Target, a DUF3298 domain-containing protein from Xanthomonadaceae: MWLPGRGEMLTAERLVPSAEGWQVVARQVAEQLAASAQVRAIDGALSPQERKSLLDSALRMIDEGTGPDPANFAQFEPVPAPDGRIAALRFVFPPYQVGPYADGVQYAQVPAATLLPYVAGEYQALFVQ

Starting nanobody: QVQLQESGGGLVQAGGSLRLSCAASGNISGIIATGWYRQAPGKEREFVASIYRGGFTDYADSVKGRFTISRDNAKNTVYLQMNSLKPEDTAVYYCAVVQRISERSLSLELYWGQGTQVTVSS

Modelled complex:
Amino acid sequence: MWLPGRGEMLTAERLVPSAEGWQVVARQVAEQLAASAQVRAIDGALSPQERKSLLDSALRMIDEGTGPDPANFAQFEPVPAPDGRIAALRFVFPPYQVGPYADGVQYAQVPAATLLPYVAGEYQALFVQ
Amino acid sequence: QVQLQESGGGLVQAGGSLRLSCAASGNISGIIATGWYRQAPGKEREFVASIYRGGFTDYADSVKGRFTISRDNAKNTVYLQMNSLKPEDTAVYYCAVVQRISERSLSLELYWGQGTQVTVSS
């Protein structure tokens, strides 16, 4: 993520420097992606068996693609609040990272309140408190 | 078991507004998403909008800019504000929740409300 006011590229590792932080982020991202997969599975003409099979495959790939390694969360962008501070981070997942039948790029959001306990001190002021 | 009760449907003229409510009760721990779906007579059920734990929202293209999904956590209630209603919005609207049922794995269950009728007259 580019920080124009600081003239720097902010990486996932620098933003969240602890393994504990990545466990929390990874858990919330996996849940959101899994819920999205369930929501998408309802909308269609698939048989119950086909729906279950596709959902099971998506859930397995989500689990594998969202391990608590910052490399899995390298692509992210800010979701701004009205005052211009960061209300959430939106993580971006390329095709096939978190789904066997990717409909393109997939996204998950983690709110500032979840992130802040794990954000490095020098970056905390960027976020909605 | 989680229980879902939709309300707020009714008859409205085109261009009007309605707000639907989906109140959750019973075993509500582990709800990670709530969605709205609709089904017109003779058609398949289709996605309308969803809201996720953490506040992320998603909308069907046909309702973007007209419908807004929101959540009141104190009341365990999700709302669908429907503005600029059109006759093609006429349907039974269902809420559904996605609930995580295991701490050890991504095991999800899906629960449906009974539906509420929305009728938009020209």

The site centres on a target helix running through R27, E31, A35 and V39. Binder R53 and R100 form salt bridges with target E31, binder Y52 lies against target Q32, A35 and S36, and the nanobody framework covers target V39 and I42. Numbering is sequential along each chain. All structures and changes in binding are computed, not measured.

The first mutant combines Y52→P, R53→T and F56→K in CDR2 with L108→H in CDR3. In simulations, it is predicted to bind far less favorably than the starting design. No reliable pose emerges, so its contacts are unknown. Removing two aromatic rings, a salt bridge to target E31 and the leucine against target A34 is plausibly too much at once.

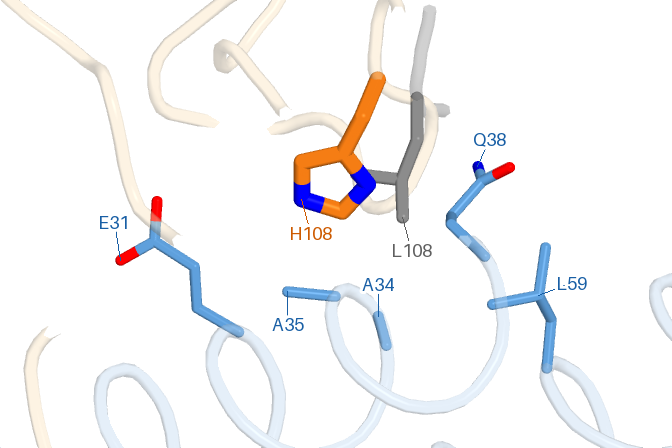
L108→H near target A34 and Q38, with the old side chain gray, the new one orange and target residues blue. Dashes in these pictures mark polar contacts in a single prediction; the discussion ignores those that don't recur across predictions.

Following Y52→H and F56→W, the binder is predicted to bind much more weakly. The original rings rest on the target helix and target Q109 respectively, but the mutant cannot be placed with confidence. Aromatic character alone seems insufficient, and the start remains the working design.

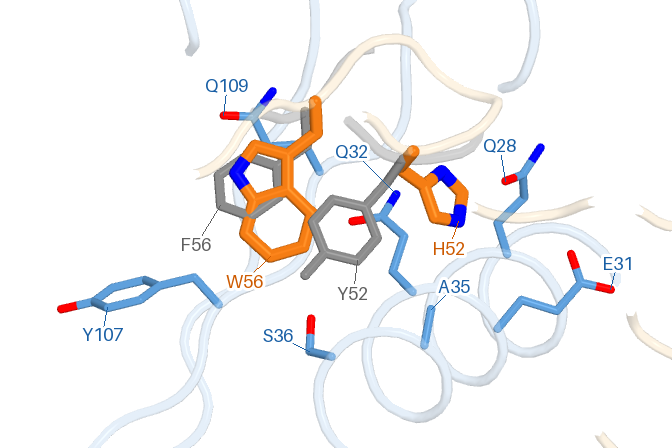
Y52→H and F56→W near target Q32, A35, S36 and Q109.

The binder with I32→V in CDR1 and L110→Q in CDR3 is predicted to outbind the working design, and replaces it. The valine still touches target E31. Position 110 trades packing on target I42 for packing and a hydrogen bond with target Q38, a plausible benefit of pairing two amides.

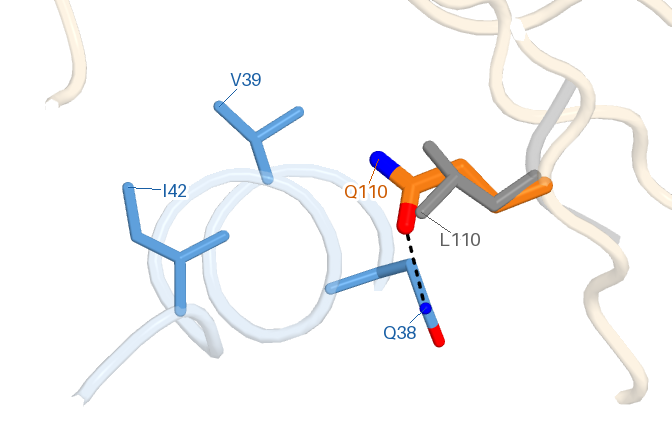
L110→Q beside target Q38, V39 and I42.

G54→T in CDR2, with E103→S, R104→S and S105→V in CDR3, gives a predicted affinity gain, and all four carry forward. The threonine rests on target Q28 and P111, which glycine only grazed, and the valine adds packing on target R27, A30 and E31. Binder 103 swaps its salt bridge to target R27 for a backbone hydrogen bond, while 104 has no steady partner either way. The added packing probably outweighs binder L106 leaving target A30, A34 and I62.

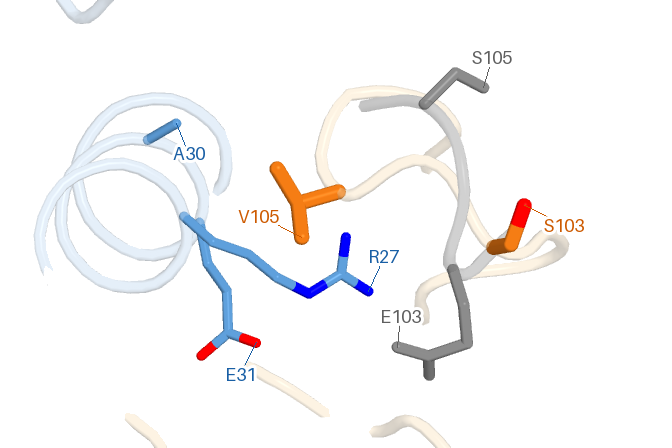
S105→V and E103→S near target R27, A30 and E31, with the old binder overlaid on the new pose.

With S50→V and Y52→D in CDR2, the modelled interaction is undermined. The valine reaches target V39 and the aspartate hydrogen-bonds to target Q32. These apparently cannot replace the tyrosine's packing on target A35 and S36 and its hydrogen bond to the latter.

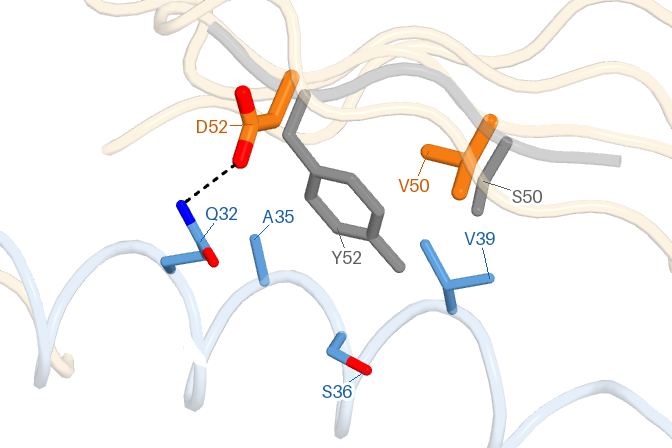
Y52→D and S50→V beside target Q32, A35, S36 and V39.

In simulations, the D58→N, L108→W mutant is predicted to bind far less favorably than the working design. Binder 58 has no steady contact in either form. At 108, leucine sits on target A34, whereas tryptophan reaches target Q38, L55 and L59. Binder S103 and V105 both lose target R27, suggesting that the bulky ring displaces CDR3.

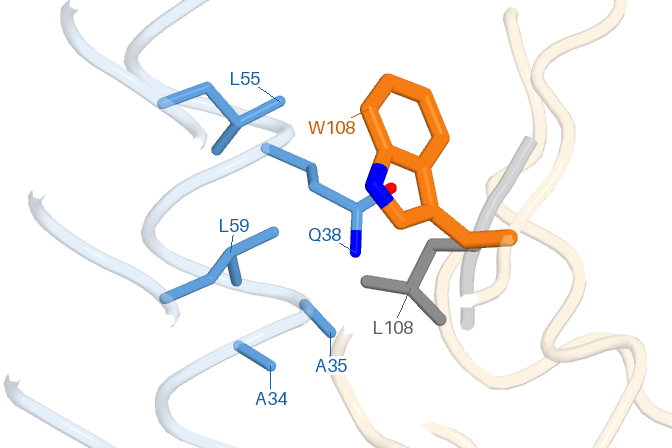
L108→W among target A34, Q38, L55 and L59.

Following Y52→F, F56→H, Y59→Q and R100→N, predicted binding is much weaker. Phenylalanine keeps the packing at 52 but lacks the hydroxyl that bonds to target S36, and histidine loses target Q32 and Q109. Asparagine reduces a salt bridge with target E31 to a hydrogen bond, while binder 59 has no steady partner before or after. Any of these losses could contribute.

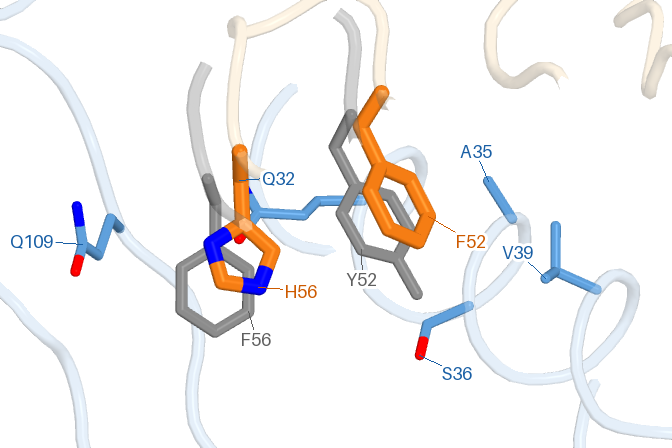
Y52→F and F56→H near target Q32, S36 and Q109.

The binder with Y52→V and R53→K is predicted to underperform the working design. Lysine preserves the salt bridge to target E31, but valine only brushes target Q32 and S36. The missing tyrosine is therefore the likelier cause.

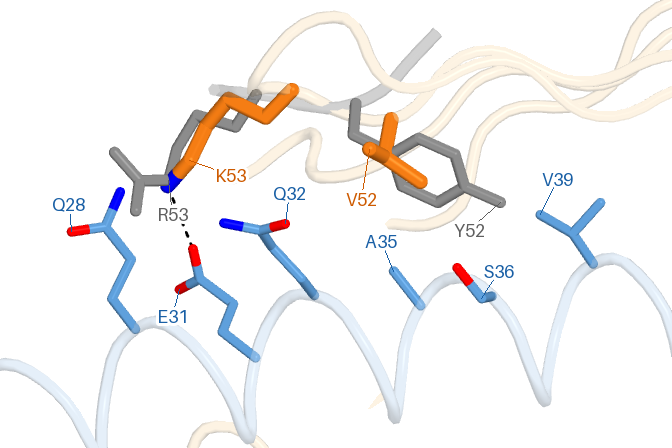
Y52→V and R53→K near target E31, Q32, A35 and S36.

V32→P with F56→Y gives roughly unchanged predicted affinity, and neither is kept. Proline touches target E31 and A35 as valine does. Tyrosine retains target Q32 and Q109 and adds target Y107. Elsewhere, binder T54 gains a hydrogen bond and binder Q110 loses one, so the changes may cancel.

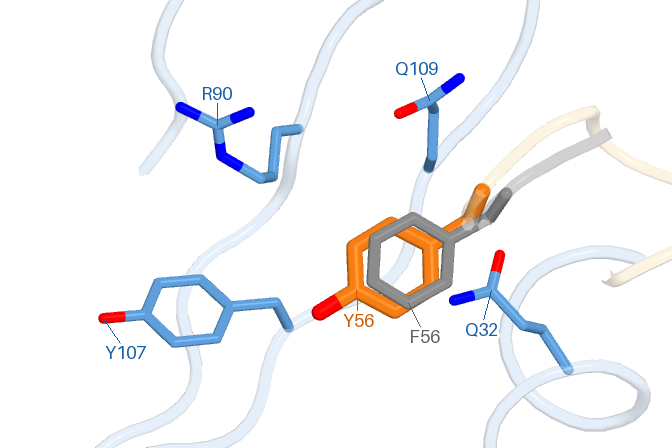
F56→Y among target Q32, R90, Y107 and Q109.

With F56→E, D58→S, L106→F and Q110→I, the computed interaction is undermined. Phenylalanine extends the contact at 106 from target D63 to target A34, L59 and I62, and binder 58 remains unengaged. Glutamate hydrogen-bonds to target Q32 but gives up the ring at 56, while isoleucine gains target I42 but cannot hydrogen-bond to target Q38. Those costs may mask useful packing.

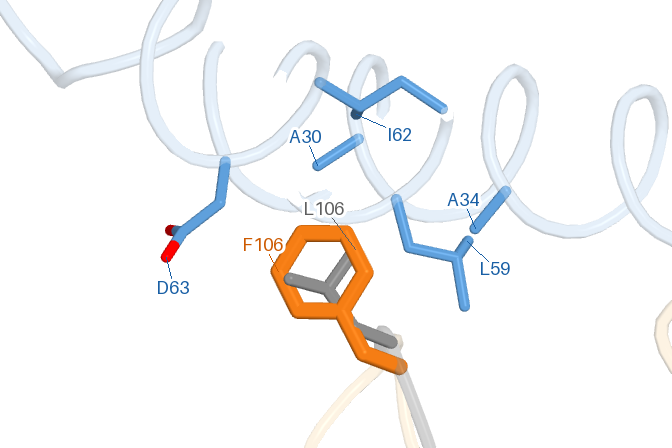
L106→F beside target A34, L59, I62 and D63.

The S50→I, S103→I mutant is predicted to bind less favorably than the working design. Binder 50 now presses on target V39, and 103 keeps its backbone bond to target R27. However, the hydrogen bonds from binder Y37 to the target V39 backbone and from binder Q110 to target Q38 disappear. Added bulk at 50 may nudge the helix away from them.

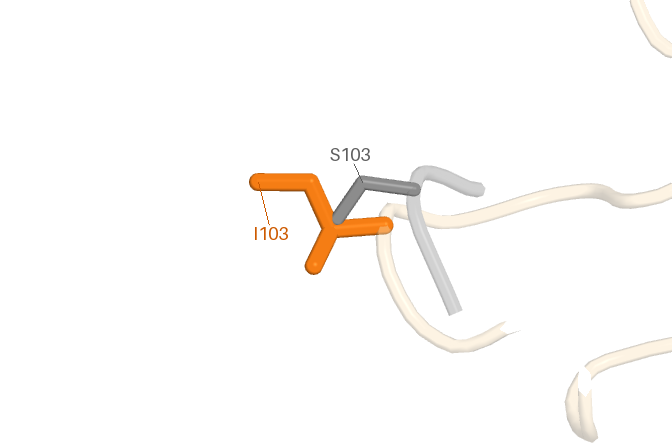
S103→I, with no target residue near enough to draw.

Following Y52→T and V105→E, the binder is expected to bind much more weakly. Threonine touches target Q32 in place of A35 and S36. Glutamate loses target A30 and puts a negative charge beside target E31, which may repel it despite the neighbouring target R27.

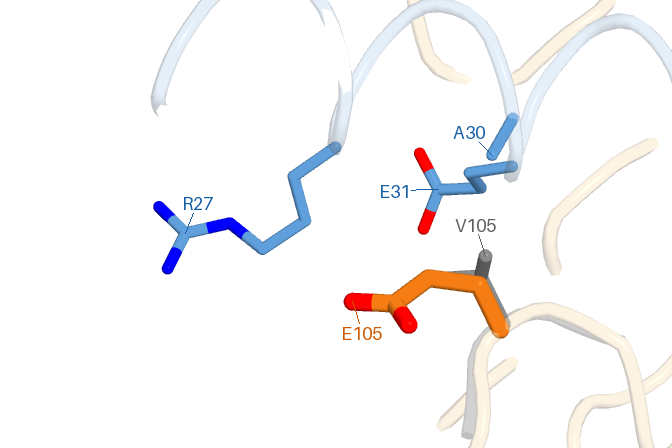
V105→E beside target R27, A30 and E31.

The binder with A33→V, F56→Y, D58→S and V105→L is predicted to underperform by a wide margin. The new CDR1 valine meets target V39, whose backbone bond to binder Y37 is lost. Leucine keeps target E31 but loses R27 and A30. Tyrosine shifts from target Q32 toward R90 and Y107, and binder 58 stays unengaged. Since F56→Y was tolerated earlier, crowding at 33 or 105 seems the likelier problem.

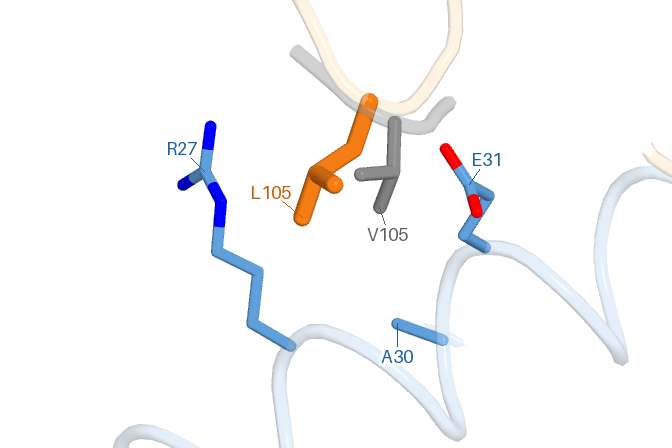
V105→L beside target R27, A30 and E31.

V32→P with L106→D gives a predicted affinity loss. The pose shifts, proline only grazes target A35, and binder R100 loses its salt bridge to target E31. Aspartate finds no steady partner where leucine touched target D63. Repulsion between the two acids is a reasonable explanation, given that the proline was tolerated before.

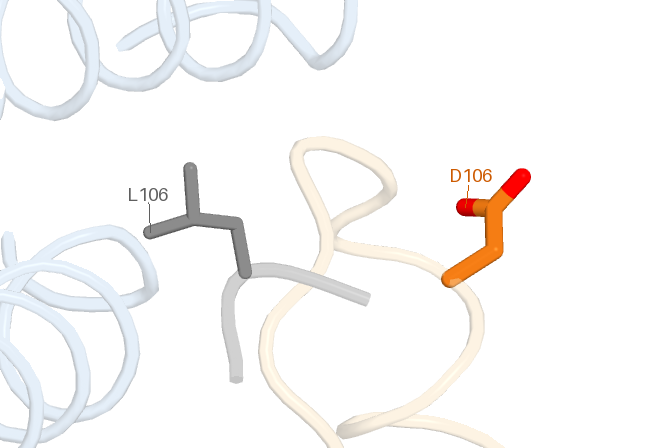
L106→D, with the old binder overlaid on the new pose and no target residue near enough to draw.

With L106→F and E109→K, the modelled interaction is reinforced, and both join the working design. Phenylalanine again keeps target D63 and adds target A34, L59 and I62, a hydrophobic patch suited to a nonpolar ring. Binder T54 also gains hydrogen bonds to target Q32 and Q109. Neither residue at binder 109 makes steady contact, so the ring is the likelier contributor, though the charge reversal could matter too.

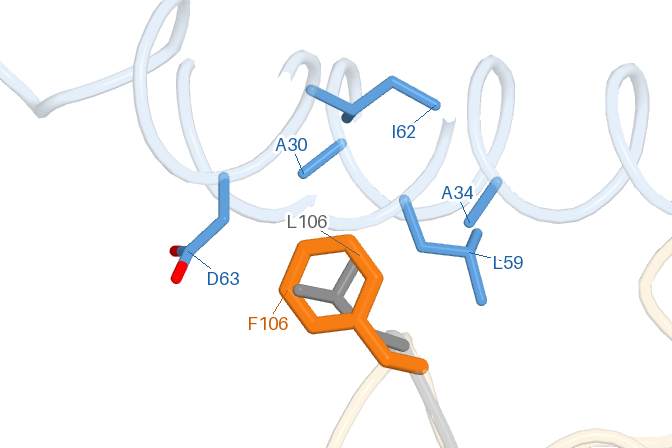
L106→F among target A30, A34, L59, I62 and D63.

In simulations, the V32→I, Y52→F, R53→Y, F106→Y mutant is predicted to bind far less favorably than the new working design. Contacts at binder 32 are unchanged, but 52 loses its hydrogen bond to target S36, and 53 exchanges its salt bridge for neutral contacts with target Q28 and E31. Tyrosine at 106 bonds to target D63 while leaving L59 and I62. The new hydrogen bonds apparently do not repay the lost charge pairing and hydrophobic burial.

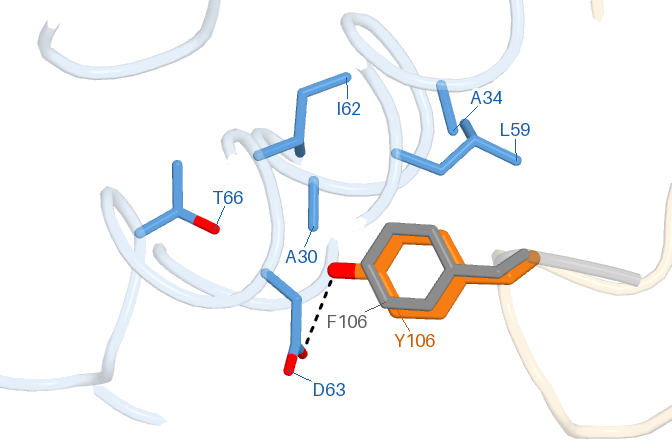
F106→Y near target A34, L59, I62 and D63.

Following Y52→D and G55→A, predicted binding is weaker. Aspartate scarcely reaches target Q32, abandoning the tyrosine's hold on the helix. Alanine loses glycine's faint contact with target Q109, and binder T54 lets go of that residue too, perhaps because the loop needs glycine's flexibility.

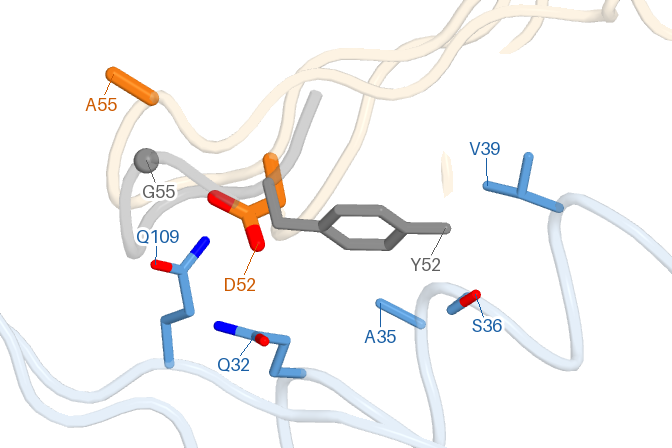
Y52→D and G55→A near target Q32, A35, S36 and Q109.

The best design carries I32→V, G54→T, E103→S, R104→S, S105→V, L106→F, E109→K and L110→Q. It is predicted to bind far better than the start, with a confidently modelled interface.

Final sequence: QVQLQESGGGLVQAGGSLRLSCAASGNISGIVATGWYRQAPGKEREFVASIYRTGFTDYADSVKGRFTISRDNAKNTVYLQMNSLKPEDTAVYYCAVVQRISSSVFSLKQYWGQGTQVTVSS

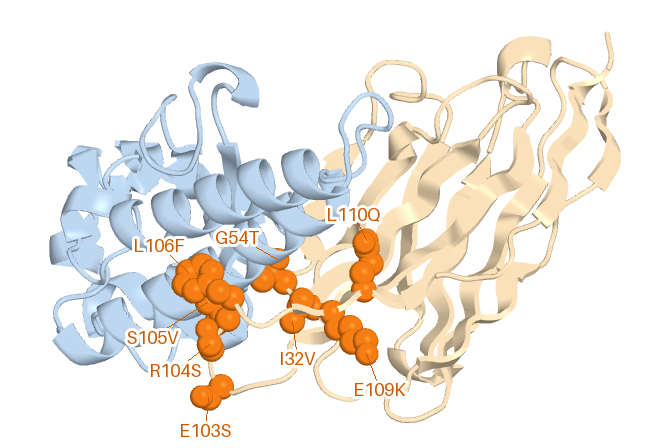
The final complex, with the target pale blue, the binder pale orange and side chains that differ from the start as orange spheres.

The predictions favor a binder that grips the target helix with both CDR2 and CDR3, although every mutation came with others, so individual preferences are inferences. In CDR2 they favor tyrosine at 52, covering target A35 and bonding to S36; every mutant replacing it fares worse. They also favor a positive charge at 53 for target E31, threonine at 54 against target Q28 and P111, and phenylalanine or possibly tyrosine at 56 by target Q109.

In CDR3 they favor arginine at 100 for target E31, a compact valine at 105 by target A30, phenylalanine at 106 on target A34, L59 and I62, leucine at 108, and glutamine at 110 beside target Q38. They disfavor acids at binder 52, 105 and 106, a bulky ring at 108, and larger side chains at 33 or 50, which may disturb nearby hydrogen bonds. Extra contacts seem to help only when the existing hold on the helix largely survives.